User: The target is 2-C-methyl-D-erythritol 2,4-cyclodiphosphate synthase from Pelotomaculum thermopropionicum: MRVGFGYDVHKLVEGRPLVLGGVSIPFVKGLLGHSDADVLAHAVMDALLGAAGAGDIGRHFPDNDGRYKGISSMKLLARVGDILSRQGLAVVNIDSVVVAQGPKLSPFIEEMQKRMAGALQIQPSQVSVKATTTEGLGFAGKGEGIAAYAVALVHKTGQAAT

The starting design is a 74-residue minibinder: MDFRVHLIHFGDKLIIVIVAYDDDDDDDDDDDDDDDVASAVVVIAVKKDDEEALKIAAKAAEEVIERFERRRHQ

Co-folded model of the target and the binder:
Amino acid sequence: MRVGFGYDVHKLVEGRPLVLGGVSIPFVKGLLGHSDADVLAHAVMDALLGAAGAGDIGRHFPDNDGRYKGISSMKLLARVGDILSRQGLAVVNIDSVVVAQGPKLSPFIEEMQKRMAGALQIQPSQVSVKATTTEGLGFAGKGEGIAAYAVALVHKTGQAAT
Amino acid sequence: MDFRVHLIHFGDKLIIVIVAYDDDDDDDDDDDDDDDVASAVVVIAVKKDDEEALKIAAKAAEEVIERFERRRHQ
């Protein structure tokens, strides 16, 4: 079995949509980035790639590659799932935390879990998302950005065809 | 033996928890709520803003799991 860890952070700016875990969330600001800037999906992708010993998002989906400009992170997450499958690796479970002062994320968490699990072709019960604040402290507490952390456990399947 | 990972955010720390279960079904027919009996628990706490410590913690967790898996296969 292998363990990977992922961390990502993006600035909150006006005029961008807010997407977390593949879910578009109503808010006055969104996250700045090359793709859809889904910081939670990116942390999950880095955790999975780290567990596979396959580097990070930037190695697989460079910012200077126009094919990935504006792309949904759910499509990128599906490609990470394919990388794992080609190595004979399967997800056991993923746990994650989103650190954000606002908006309230609890209404969207179940859908985030479903969308990420769907992209990876695993069960929603294998993906857990939790949200918390820093009580107004730091960049997240000041509404300047959103951070996400993820840990992933993967195992060797022993065979790709059965 | 089955394993799961959990991530807990607590104050300025992240806690990586690895739980190992016996993969025996123990047929509990008896009950569902208390069945998650862990055979082993590993807890690693690090500061959440210390990426290097987080990577080290993930690697340490992996080594513990691999030691459990090797003993089962040997």

Where does it sit?

Advisor: It lies across the target's β-sheet. The binder's first strand makes backbone hydrogen bonds to target N93, D95 and K130, its second helix runs along the stretch from target M1 to Y7, and a loop meets target Y149. All structures and outcomes here are computed predictions, untested by experiment. Each variant mutates the baseline, meaning the best binder so far.

User: What does L14M+E66M do? L14, on the second strand, rests against target F5 and Y149, while E66 grazes target M1.

Advisor: It ranks about the same, so the baseline stays. M14 keeps target Y149 and trades F5 for V97, perhaps an even exchange of hydrophobic contacts. M66 makes no lasting contact.

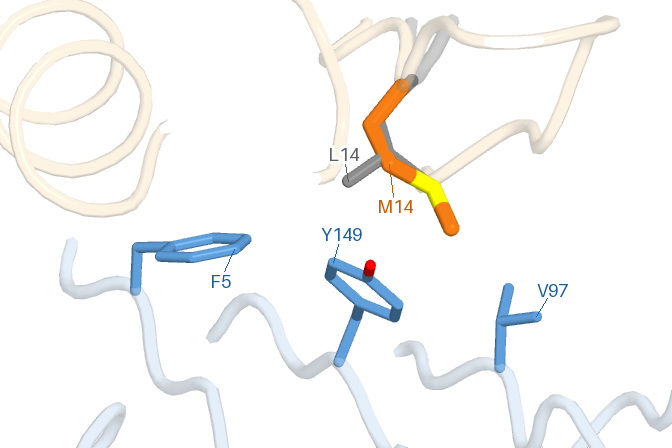
L14M beside target F5, V97 and Y149, with the old side chain gray, the new one orange and target residues blue. In every panel, a dashed line is a polar contact in that particular model; the description keeps to bonds found in a majority of the models.

User: And F3E+V5H, on the first strand? F3 touches target M1, and V5 nestles among target N93, V151, A152 and L153, with a backbone hydrogen bond to N93.

Advisor: This is predicted to impair binding, and the binder has no reliable placement. Both mutations put polar groups against greasy surfaces, so either could be responsible.

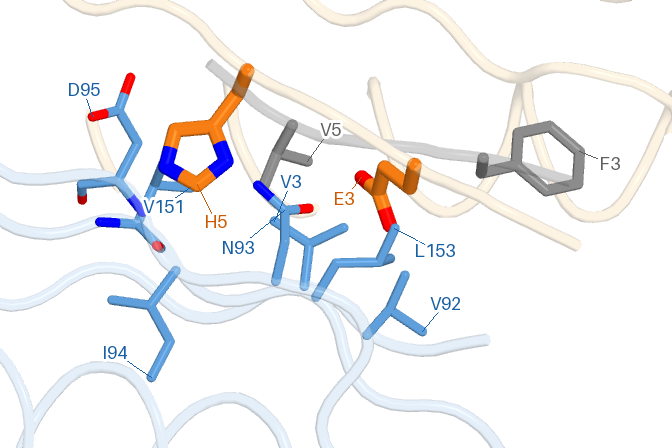
F3E+V5H laid onto the earlier design's pose, near target N93, V151 and L153.

User: On the second helix, E62 lies against target R2 and V3 and hydrogen-bonds to the V3 backbone, while I65 touches target M1. What about E62V+I65W?

Advisor: It ranks worse, and its position on the target is uncertain. Valine cannot make the glutamate's hydrogen bond, and tryptophan may be too bulky.

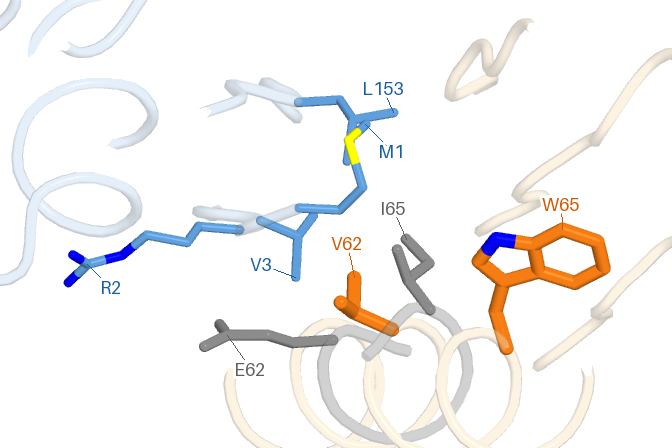
E62V+I65W near target M1, R2 and V3.

User: How does L7F+E66R fare? L7 contacts target D95, V97, Y149 and A150, and its backbone bonds to D95 and K130. E66 only brushes target M1.

Advisor: The pair is predicted to impair binding and leaves no dependable pose. A rigid ring may not fit the leucine's space, though the arginine could contribute.

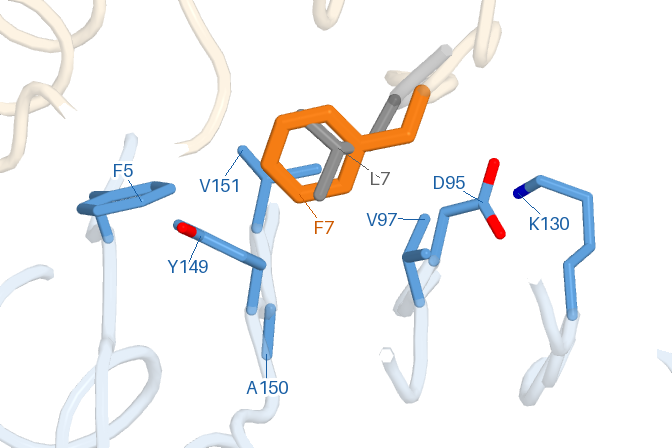
L7F among target D95, V97, Y149 and A150.

User: R4H+E62L changes R4, which leans on target N93, and E62, the partner of target R2 and V3. What happens?

Advisor: It ranks worse, with no clear docking position. Leucine, like valine, cannot hydrogen-bond to the target V3 backbone, a plausible cause, although neither E62 mutation comes alone.

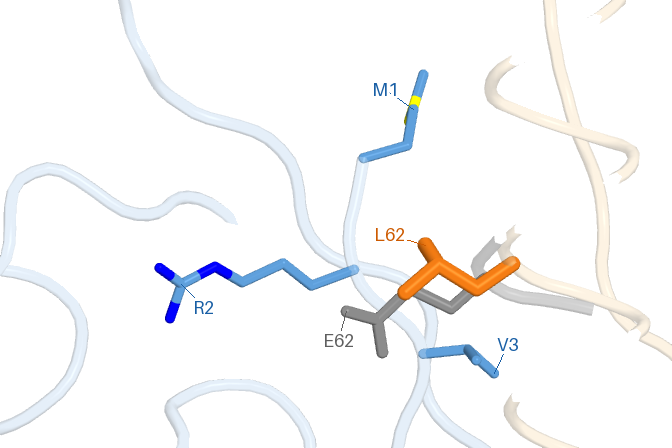
E62L near target M1, R2 and V3.

User: What about R4T alone, at that contact with target N93?

Advisor: The ranking is essentially unchanged, and the baseline stays. T4 still touches target N93, and binder A61 gains contact with target V3. The arginine's length and charge seem dispensable here.

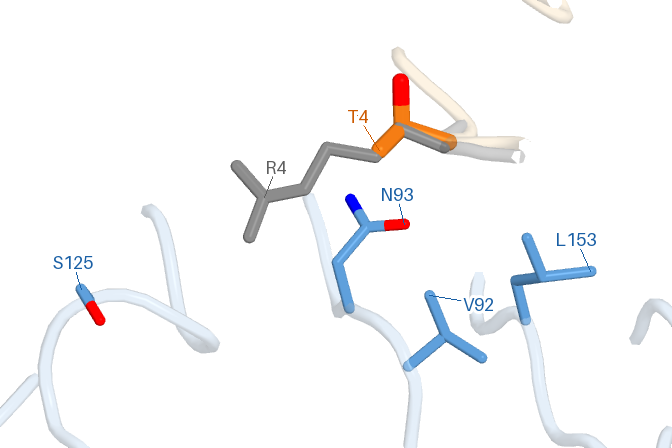
R4T near target V92, N93 and S125.

User: In D29A+L54M, D29 on the first helix has no steady partner, and L54 on the second rests on target F5. How does it do?

Advisor: It is predicted to improve binding and becomes the baseline. M54 keeps target F5 and also reaches Y149, probably because methionine is longer and more flexible. A29 stays off the target, but its share cannot be separated.

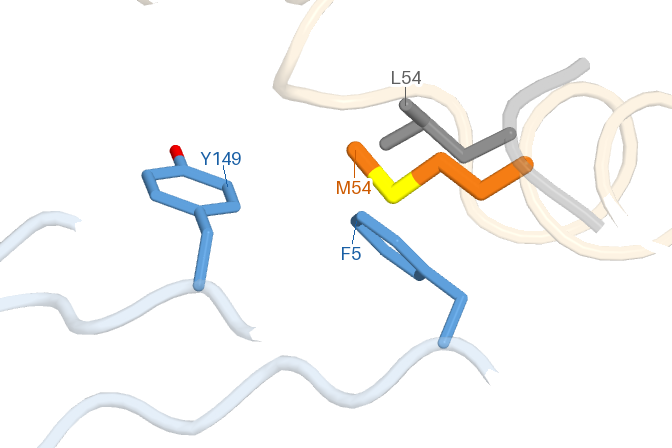
L54M beside target F5 and Y149.

User: What does V5Y do, where valine sits among target N93, V151, A152 and L153?

Advisor: It ranks far worse, and the binder cannot be placed with confidence. Together with the histidine variant, this single mutation suggests a snug spot with no room for a ring.

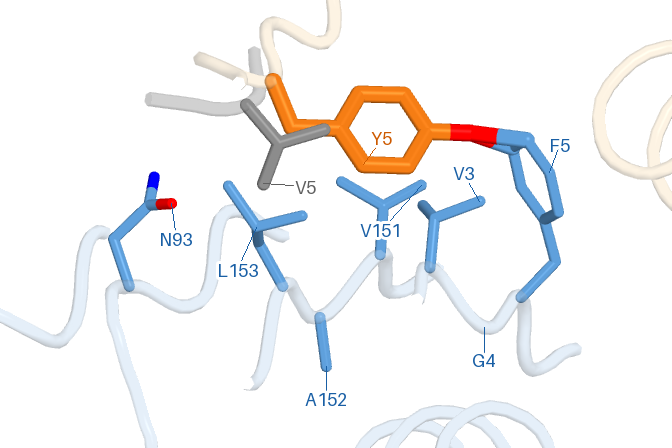
V5Y among target N93, V151, A152 and L153.

User: And H6F+M54L? H6 skims target D95 and V151, and M54 touches target F5 and Y149.

Advisor: This one is predicted to impair binding. F6 remains marginal, while L54 keeps target F5 but loses Y149. That supports methionine's reach being useful, though H6F may also cost something.

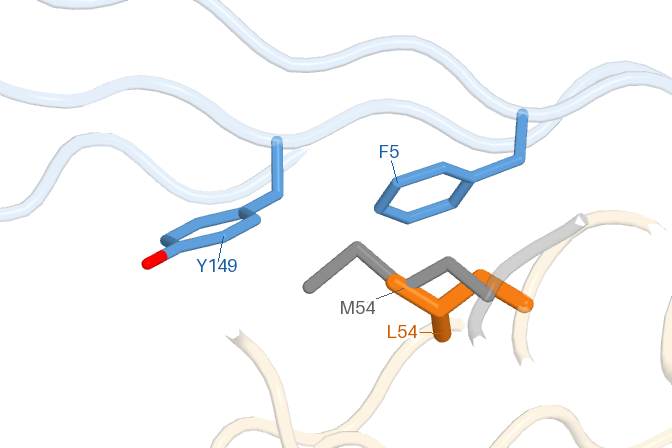
M54L beside target F5 and Y149.

User: D30N+V64A changes a loop residue and one on the second helix, neither in steady contact with the target. Does it matter?

Advisor: It ranks better, and both mutations are carried forward. Neither new residue engages the target, so contacts do not explain the gain.

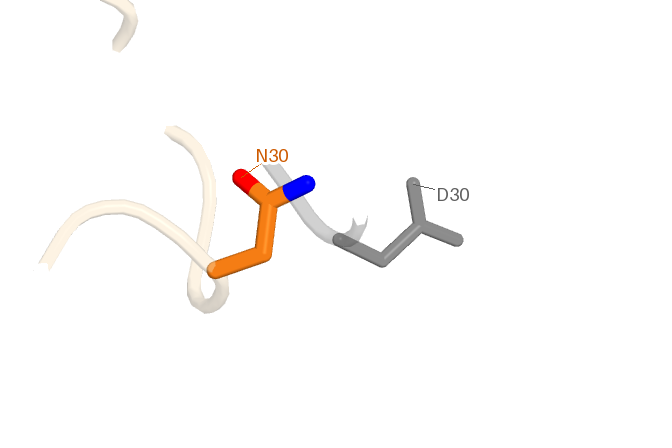
D30N, with the old binder laid onto the new pose and no target residue close enough to draw.

User: What about L14A+A58V? L14 covers target F5 and Y149, and A58, on the second helix, meets target V3.

Advisor: It is predicted to impair binding severely, and no convincing pose emerges. Alanine may leave a gap over the aromatic rings, valine may crowd the helix against the sheet, or both.

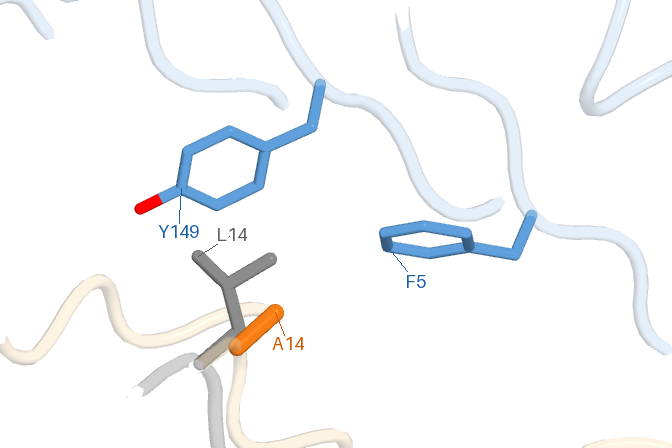
L14A beside target F5 and Y149.

User: Loop residue K48 lies against target Y149 and makes a backbone hydrogen bond to it, while A61 lightly touches target V3. How does K48Q+A61E rank?

Advisor: Far worse, with the binder's placement unresolved. Glutamine could still make a backbone bond, so I suspect the larger, charged E61 beside hydrophobic target V3, but the pair cannot settle that.

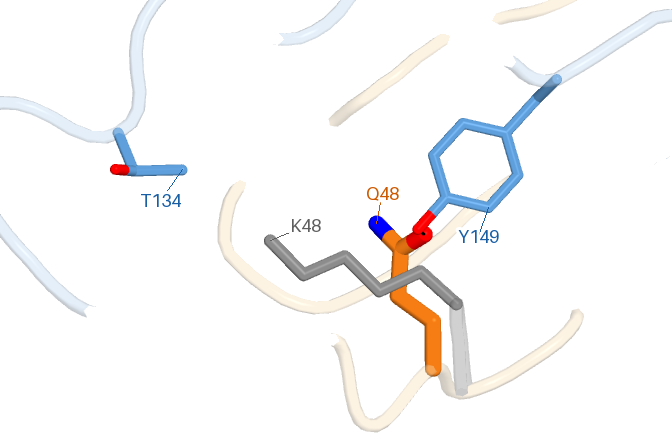
K48Q near target T134 and Y149.

User: And K48V alone, at the same contact with target Y149?

Advisor: It is predicted to improve binding, giving a new baseline. V48 keeps the backbone hydrogen bond, although the packing against target Y149 drops out in this model. Lysine is evidently unnecessary, and valine may steady the local backbone.

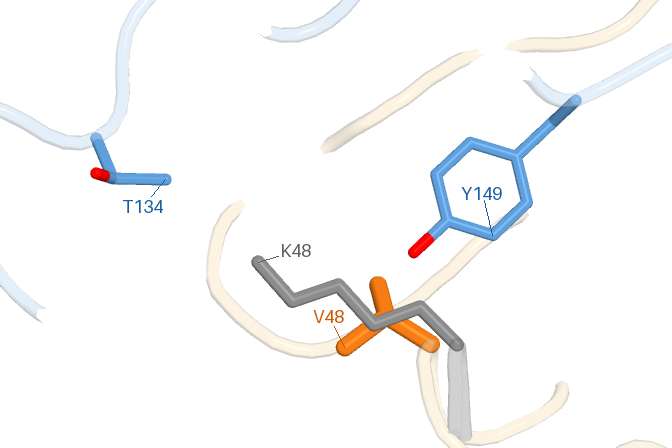
K48V near target T134 and Y149.

User: L7 now touches target V151 as well as D95, V97, Y149 and A150. What does L7Y do?

Advisor: It ranks far worse and yields no trustworthy pose. As with phenylalanine, an aromatic ring probably overfills the space and may disturb the neighboring backbone bonds.

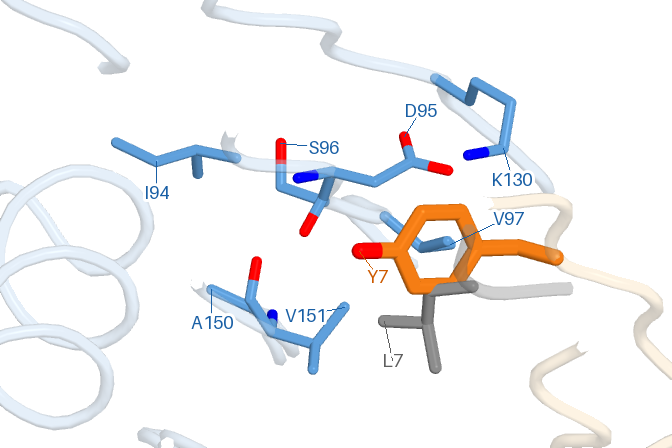
L7Y laid onto the earlier design's pose, near target D95, V97, K130 and V151.

User: What about R4E+L7A? L7 has those same partners, and R4 now hydrogen-bonds to the target S125 backbone besides touching N93.

Advisor: The combination is predicted to impair binding sharply. E4 keeps target N93 but loses S125. A7 retains its backbone bonds and D95 contact, yet loses target V97, Y149, A150 and V151. Elsewhere, binder A58 leaves target G4, while V48 and E51 pick up target Y149 and Y7. The emptied hydrophobic space is a likely cause, though the charge reversal may add to it.

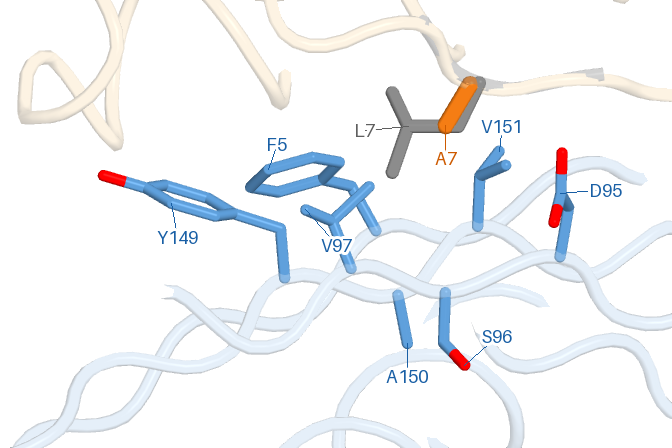
A close-up of L7A among target D95, V97, Y149 and V151.

User: A58 sits against target V3 and G4, and E62 still bonds to the V3 backbone. How does A58W+E62Y fare?

Advisor: It ranks far worse, without a well-defined pose. The helix seems to lie too close to the sheet for tryptophan at 58, and the glutamate's interaction is removed as well.

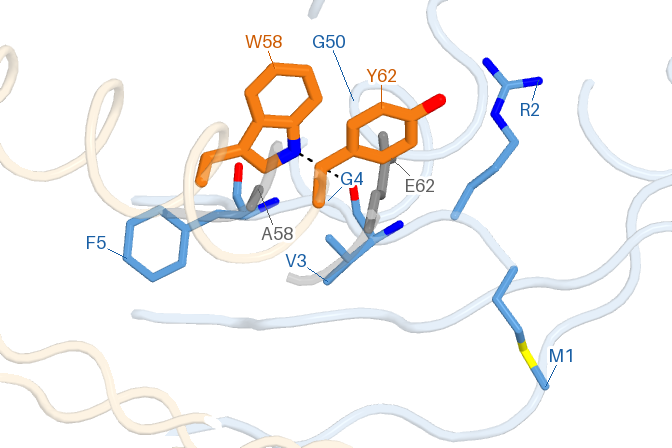
A58W+E62Y near target R2, V3, G4 and F5.

User: And I16L+D32P? I16, on the second strand, touches target F5, and loop residue D32 has no regular partner.

Advisor: This ranks better and becomes the baseline. L16 contacts target V151 instead, binder V46 takes up target F5, and binder E51 and M54 meet target Y7. The hydrophobic face may fit together more closely, although P32, still away from the target, could help by stiffening its loop.

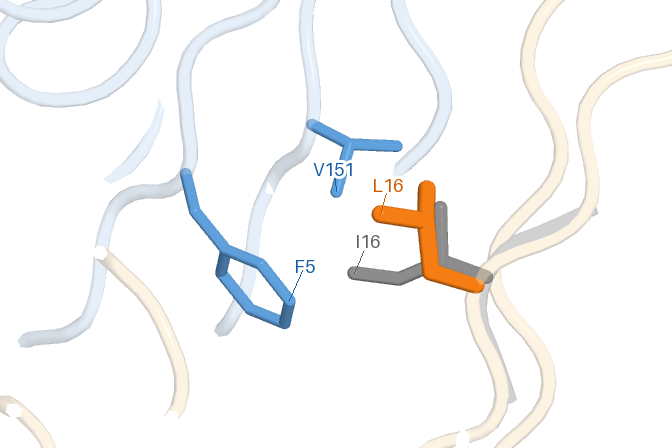
I16L beside target F5 and V151.

User: What does F3Y+L14V do, with F3 on target M1 and L14 on target F5 and Y149?

Advisor: It is predicted to impair binding. Both residues keep their partners, and binder H9 even gains target V99, so the contacts offer no clear explanation. Valine may simply fill the space less well than leucine or methionine.

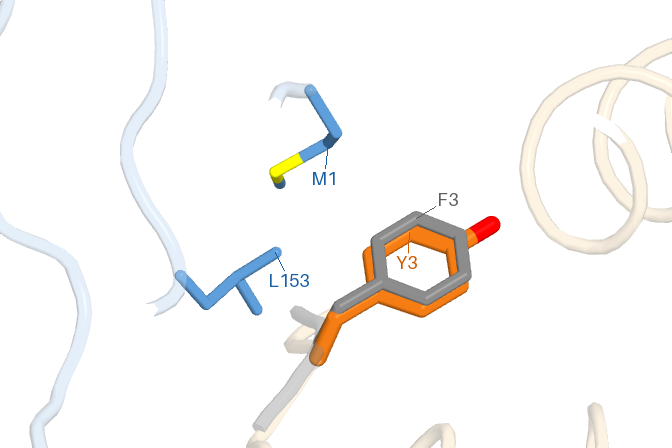
F3Y near target M1 and L153.

User: How about H6S+I56R? H6 hardly reaches target D95 and V151, and I56, on the second helix, makes no steady contact.

Advisor: It ranks about level, so it is not kept. S6 is just as peripheral and R56 stays off the target, which probably explains the tolerance.

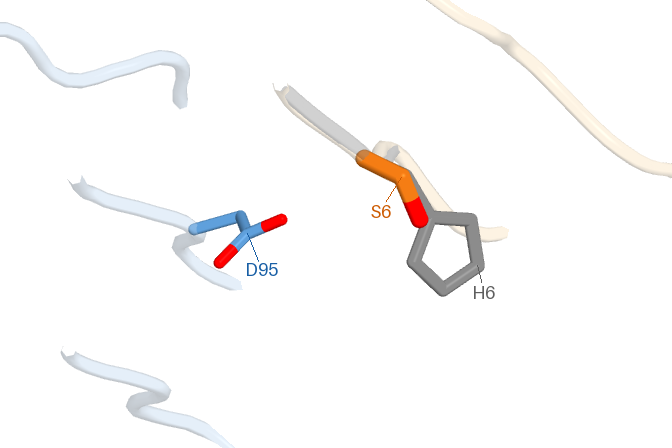
H6S near target D95.

User: Which design is best overall?

Advisor: The one carrying I16L+D29A+D30N+D32P+K48V+L54M+V64A. It ranks far better than the start and has a confidently predicted interface, in which V48 does lie against target Y149 and E62 forms a salt bridge with target R2.

Its sequence is: MDFRVHLIHFGDKLILVIVAYDDDDDDDANDPDDDDVASAVVVIAVKVDDEEAMKIAAKAAEEAIERFERRRHQ

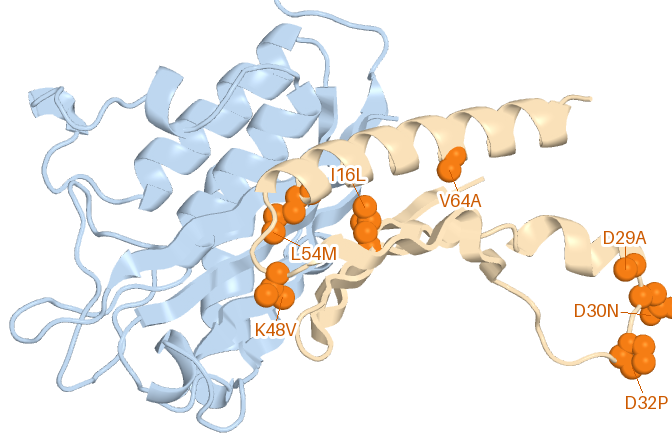
The final complex, with the target pale blue, the binder pale orange and side chains that differ from the start as orange spheres.

User: So what does this target want from a binder?

Advisor: The predictions favor a strand that hydrogen-bonds through its backbone to target N93, D95 and K130, with aliphatic side chains of the right size. Binder position 5 suits valine, against target V151 to L153, and position 7 suits leucine, against target V97 and Y149 to V151. Avoid rings at either, and probably alanine at 7.

Around target F5, Y7, Y149 and V151, they favor a hydrophobic cluster: leucine or methionine at binder 14, leucine at 16 and methionine at 54, with valine at 48 holding its backbone bond to target Y149. Along the helix, they favor alanine at 58 and 61 over target V3, and glutamate at 62 for target R2 and the V3 backbone, while binder F3 and I65 cover target M1. Much of that rests on paired mutations, so it is less certain. Binder positions 4, 6, 56 and 66 tolerate some change, but extra bulk where the helix meets the sheet, or smaller side chains in the hydrophobic cluster, are best avoided.